The starting design is an 84-residue minibinder with three helices, set against a bacterial periplasmic membrane protein.

Target: MRNEAMDQEKFAKVEITNADELWEWFAKNHAQDESIWLVTWKAVNRDKYTTRDQVLDALIAYGWIDGRRLKLDDDRTMQLLSKRKQQAWAASYQIRARKLIEDGRMTEHGLAAIEEAKASGKWDEMAHVDALQEPEDLITEIRAWRANEWWSTAAQSYKRNVLRWIAGAKKPETRAKRVTIVAEHAGRGEKVPQY

Starting design: SPEPLTLDELIQEYFEDALIRKGLADIDPGARAALRARSRAAARAAVAEHRQYLRDQGRDPEEGLSAALANEILPAVFEEVLRQ

Computed backbone of the complex, before any changes:
Amino acid sequence: MRNEAMDQEKFAKVEITNADELWEWFAKNHAQDESIWLVTWKAVNRDKYTTRDQVLDALIAYGWIDGRRLKLDDDRTMQLLSKRKQQAWAASYQIRARKLIEDGRMTEHGLAAIEEAKASGKWDEMAHVDALQEPEDLITEIRAWRANEWWSTAAQSYKRNVLRWIAGAKKPETRAKRVTIVAEHAGRGEKVPQY
Amino acid sequence: SPEPLTLDELIQEYFEDALIRKGLADIDPGARAALRARSRAAARAAVAEHRQYLRDQGRDPEEGLSAALANEILPAVFEEVLRQ
């Protein structure tokens, strides 16, 4: 089994100093199978800075996705960009994709990636988690532990994490245990320790 | 030689990006430092929660962290902190 981290460090480096350079790179190279390290300048170098929004616009428009970011030197970082395959679409990416379509900036390649994601279920996979309503069994146990107020004021990021944890259970017994753990800790005014 | 960015370095870079995006790049240095400190604390807590979620799934807690941090975790943290 190969070490993917070491293989990823061998990808070509592509440096940009503005958004147009990234759009031009994708226009020429979007079809390649190989990932790249996108080299960008840190924000302190404002004349060479490309914002996160600008990077996301270009890569989504061409059906690519971003990955981990590494330090290149004191002034530059590099971020893995890959052709999108089977990654789920987070809500923020969906919103940006719709805006790109409305603005006429989406390419046929980005549209093809969206159609593939819809066909495979990866377009909608995160919507169930991100839009999860609190399930009835959790609400019932939170009430039983007299934790309604604590739960209502808990951070949304925490709630999302524990709802994802509950939803990820493969067996009904495991789900029931996770519901009880979340509600019991909430009754004591605390988060589940791993969260 | 390429090295992993520390969590604090990633938080700092995305914090600066968020300030630029919100038109706050030139705020008072004291106000910037206070927002940075609050942002770092909230971001560290959110990352710890994310890592724990992955551990509970039997996955590498560092799997996809840079992308999750940039695209989901830190945007949510900065929207809350910078809203005031």

The binder's N-terminal loop lies along a target strand, with L5 resting on the target's R69, L70, K71 and T77. Helix 1 brings Y14 and D17 to the target's R52, helix 2 reaches the target's K191 and Y195, and N71 on helix 3 hydrogen-bonds to the target's R52 and Y93.

All structures and changes in binding here come from computed predictions, and none has been measured. Each candidate mutates the baseline, the best binder so far.

## Candidate 1: position 4

P to A at position 4 is predicted to be harmless, with no real gain. Both residues only graze the target's L70, so the proline ring seems to add little to this loop's contacts. The baseline stays.

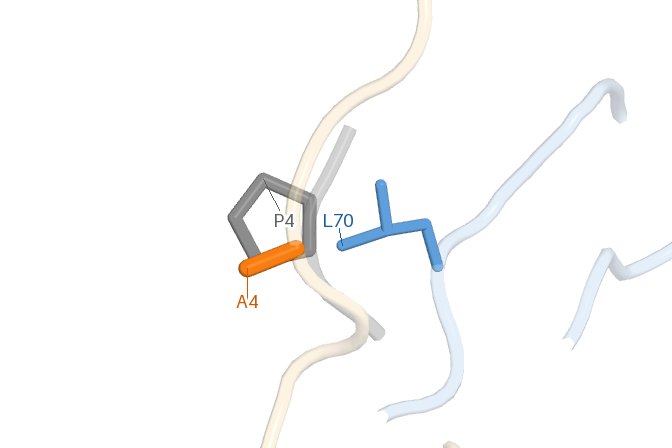
P to A at position 4 beside target L70, with the old side chain gray, the new one orange and target residues blue. Throughout, dashed lines are the polar contacts of just the one model drawn; the discussion ignores those that don't recur across predictions.

## Candidate 2: position 67

A to K at position 67 makes no appreciable predicted difference and is not kept. The alanine on helix 3 has no steady target contact, and lysine merely brushes the target's I65 and D66, forming no salt bridge.

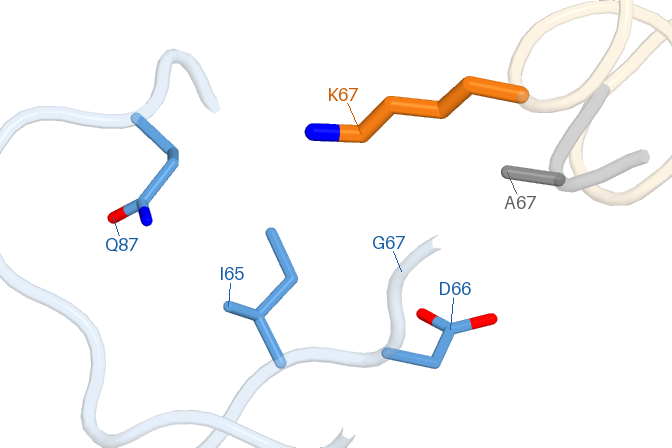
A to K at position 67, with target I65, D66 and G67.

## Candidate 3: positions 2, 49 and 53

P to V at position 2, E to I at 49 and Y to E at 53 are together predicted to be harmful. Valine keeps the target's M78 and adds L70. On helix 2, isoleucine trades a salt bridge with the target's K191 for packing on N161 and Y195, while E53 loses the tyrosine's contact with Y195. The helix 2 losses may outweigh the new packing, but no mutation is isolated.

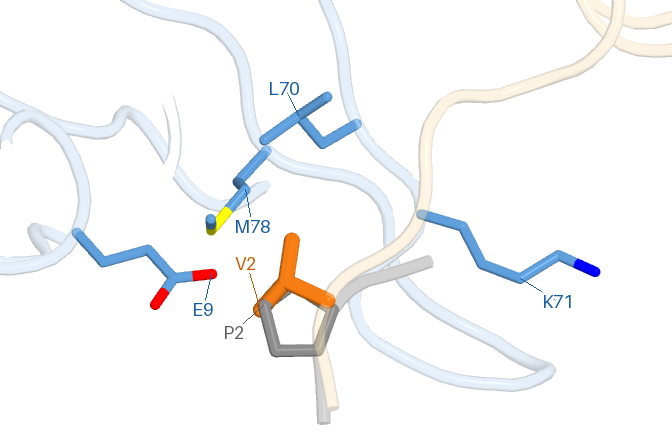
P to V at position 2, with target L70, K71 and M78.

## Candidate 4: position 71

The prediction for N to W at position 71 is harmful. Tryptophan packs against the target's L56, S92 and Y93 and still hydrogen-bonds to Y93, but loses the bond to R52. A small amide bridging two partners appears to suit this site better than a large ring.

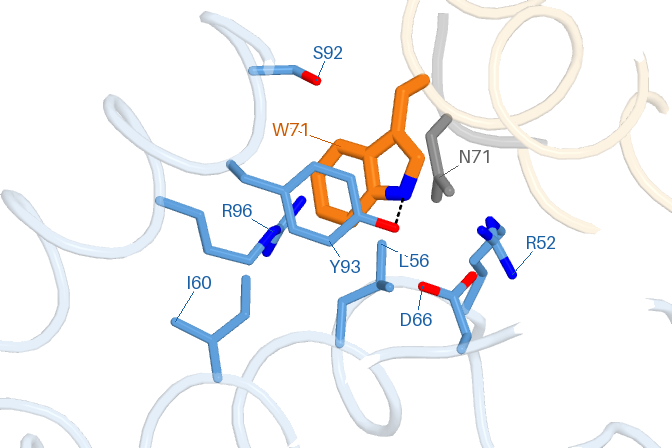
N to W at position 71, among target R52, L56, S92 and Y93.

## Candidate 5: positions 13 and 49

Pairing E to K at position 13 with E to D at 49 is predicted to be very harmful. No reliable pose emerges, so the new contacts are unknown. Lysine puts positive charge where E13 lay against the target's K42, and the shorter aspartate may fall short of the target's K191. Either could contribute.

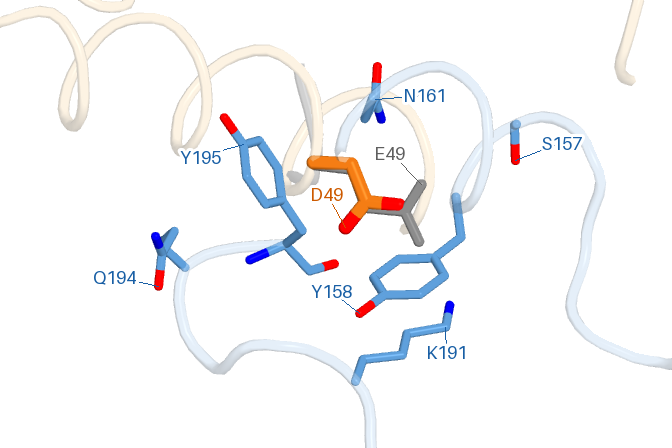
E to D at position 49, overlaid on the earlier pose, near target N161, K191 and Y195.

## Candidate 6: positions 5 and 52

L to K at position 5 with Q to L at 52 is also predicted to be severely harmful, leaving the binder's placement uncertain. Q52 has no steady contact, whereas L5 nestles between the target's R69 and K71. Replacing that hydrophobic anchor with a positive charge is the likelier cause, though it is not tested alone.

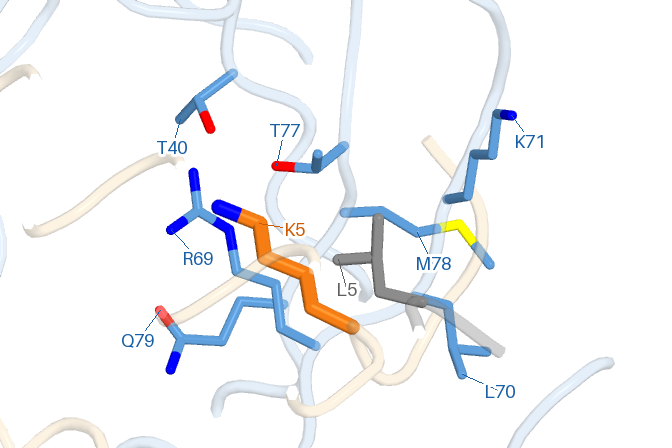
L to K at position 5, overlaid on the earlier pose, with target R69, L70, K71 and T77.

## Candidate 7: positions 48 and 72

A to V at position 48 and E to L at 72 are jointly predicted to be harmful. The binder shifts, but neither position holds a steady target contact before or after, so the contacts do not explain the loss.

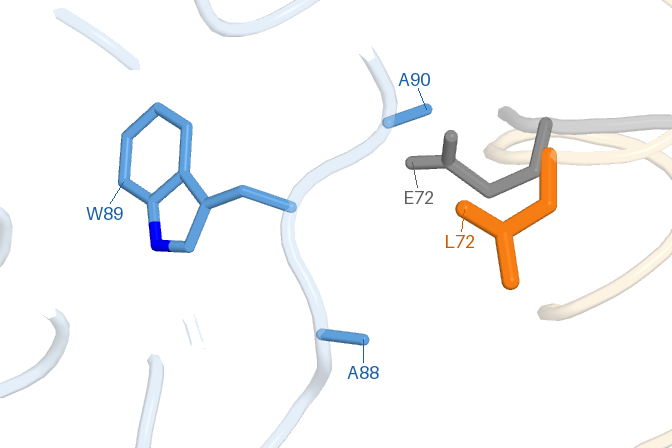
E to L at position 72 near target A88, W89 and A90, with the old binder overlaid on the new pose.

## Candidate 8: position 16

E to V at position 16 comes out as harmful in the prediction, despite firmer contact with the target's A43 than glutamate makes. Valine's low helix propensity might cost helix 1 more than the packing repays. The starting design remains the baseline.

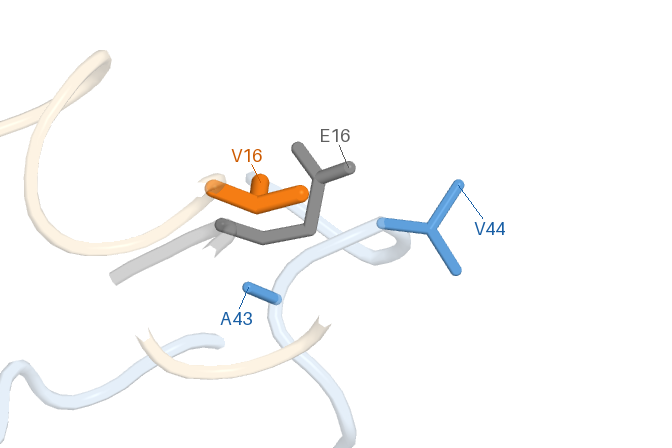
E to V at position 16, beside target A43 and V44.

## Candidate 9: position 21

R to E at position 21 is predicted to be helpful. Arginine hardly reaches the target's D53, while glutamate hydrogen-bonds to its Y49 and packs on Y49 and T51. The pose shifts: binder E13 gains a salt bridge with the target's R52 and a hydrogen bond to T77, although binder D17 loses its hydrogen bonds to Y49 and the R52 backbone. An acid plausibly suits this largely basic surface. This becomes the baseline.

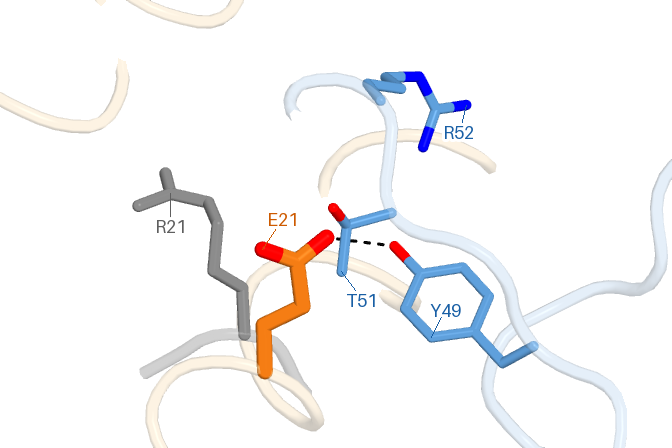
R to E at position 21 with target Y49, T51 and R52, the old binder overlaid on the new pose.

## Candidate 10: position 17

For D to E at position 17, the predicted effect is strongly harmful. Aspartate contacts the target's A43 and Y49 and forms a salt bridge with R52. Glutamate pairs with the target's R69 instead, and binder E13 loses its own links to K42, R52 and T77. The charge is unchanged, so one extra methylene seems enough to upset the network. D17 stays.

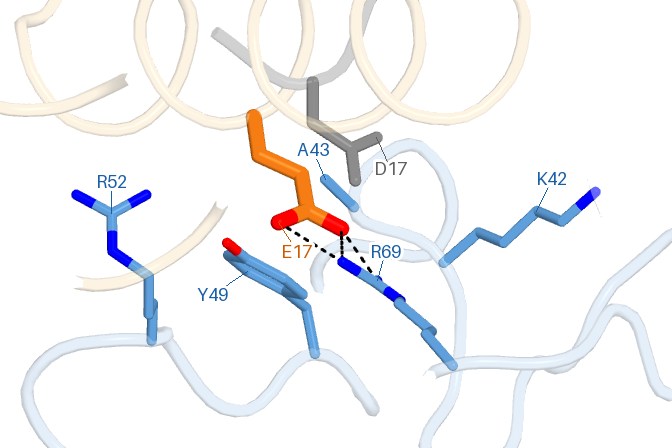
D to E at position 17, with target A43, Y49, R52 and R69.

## Candidate 11: positions 13 and 70

Together, E to Y at position 13 and A to L at 70 are predicted to be helpful. Tyrosine gives up glutamate's salt bridges with the target's R52 and R69, but hydrogen-bonds to R69 and packs on R69 and T77. An aromatic ring with a hydroxyl can meet both the flat and polar parts of an arginine.

Position 70 goes from glancing contact to a backbone hydrogen bond with the target's R52. As the pose shifts, binder Y14 bonds to the target's R69 and D17 regains its bond to Y49. Credit cannot be divided here, and both mutations enter the baseline.

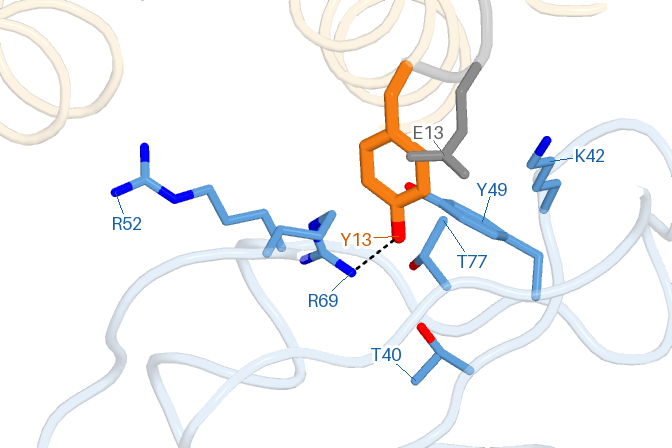
E to Y at position 13, with target K42, R52, R69 and T77.

## Candidate 12: position 68

On this baseline, A to Y at position 68 is predicted to be harmful and is dropped. Neither residue finds a steady target partner. Binder L70 loses its backbone bond to the target's R52, which may account for the decline.

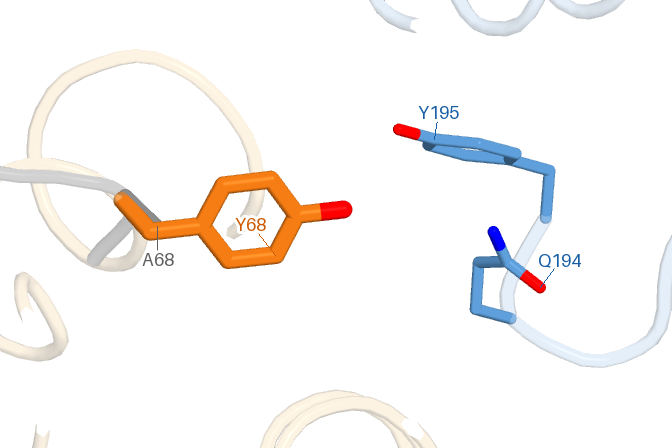
A to Y at position 68 with target Q194 and Y195, the old binder overlaid on the new pose.

## Candidate 13: positions 13 and 54

Y to A at position 13, combined with L to F at 54, is predicted to be highly harmful. Alanine loses the tyrosine's hold on the target's R69 and T77. The binder moves, breaking the bonds from its Y14 to R69 and its D17 to Y49. Position 54 has no steady contact either way, which points to the missing tyrosine without proving it.

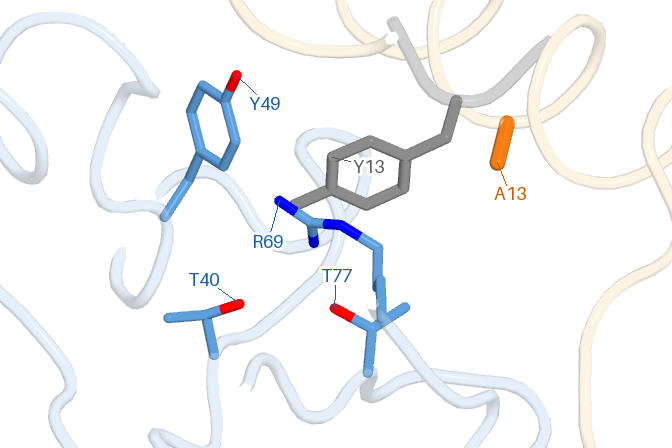
Y to A at position 13, with target Y49, R69 and T77.

## Candidate 14: positions 21 and 68

A harmful effect is predicted for E to R at position 21 with A to G at 68. Arginine replaces an unfavorable like-charge approach to the target's D53 with a salt bridge, but loses glutamate's hydrogen bonds to the backbone of R52 and D53. Those bonds may matter more than the charge pairing. Glycine, which makes no steady contact, could also loosen helix 3.

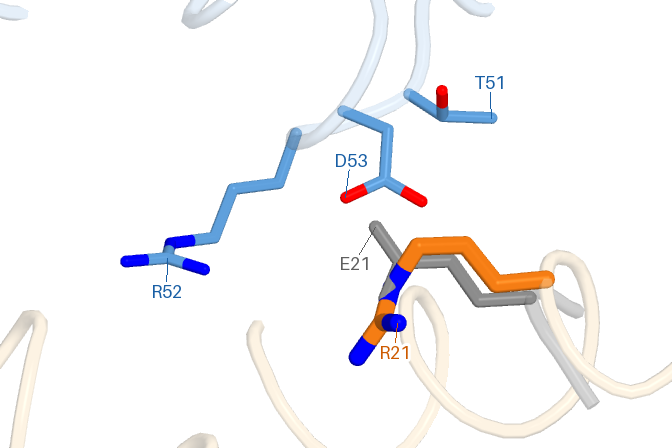
E to R at position 21, with target T51, R52 and D53.

## Candidate 15: position 66

S to E at position 66 is predicted to be harmful. Serine has no steady partner, whereas glutamate packs on the target's R68 and bonds to the R69 backbone. However, the pose shifts, and binder Y14 and D17 lose their bonds to the target's R69 and Y49. The local gain appears to come at the expense of helix 1, and the baseline stands.

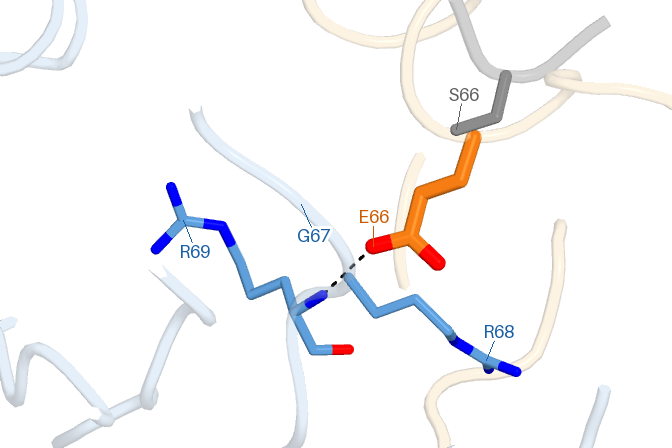
S to E at position 66, beside target G67, R68 and R69.

## Candidate 16: positions 39, 68 and 70

S to T at position 39, A to Y at 68 and L to A at 70 are predicted to be helpful as a set, and all are kept. Position 39 has no steady contact before or after. Y68 now hydrogen-bonds to the target's R164, while A70 retains the backbone bond to R52, so that bond does not require leucine. Binder D17 also regains its salt bridge with R52.

Y68 alone was predicted to be harmful alongside L70. The smaller alanine may let helix 3 settle so that both bonds form, though T39 could contribute too.

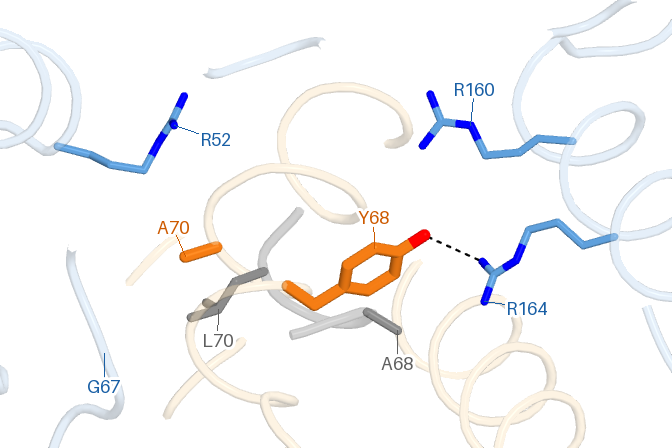
L to A at position 70 and A to Y at 68, with target R52, G67, R160 and R164.

## The resulting design

Candidate 16 is the best overall: SPEPLTLDELIQYYFEDALIEKGLADIDPGARAALRARTRAAARAAVAEHRQYLRDQGRDPEEGLSAYLANEILPAVFEEVLRQ

It carries Y13, E21, T39 and Y68 in place of the starting residues. It is predicted to bind far better than the start, with a confidently modelled interface.

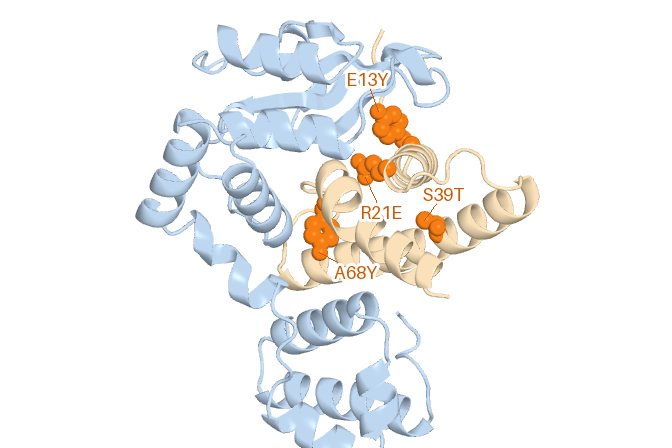
The final complex, with the target pale blue, the binder pale orange and side chains that differ from the start as orange spheres.

## What this target wants

The predictions favor an interface built around the target's R52 and R69. On binder helix 1, that means tyrosines at 13 and 14 against R69, a short aspartate at 17 for Y49 and R52, and glutamate at 21 for the backbone of R52 and D53. A hydrophobic L5 anchors the N-terminal loop, and E49 supplies a polar contact from helix 2. On helix 3, they favor a small polar N71, and Y68 reaching the target's R164 when accompanied by A70 and T39.

They disfavor a longer acid at 17, tryptophan at 71, valine at 16 and glutamate at 66. Positive charge at 5, 13 or 21 also looks unfavorable, though each was tested only in combination. Above all, the predictions favor preserving the hydrogen bonds around R52 and R69 over adding contacts that displace them.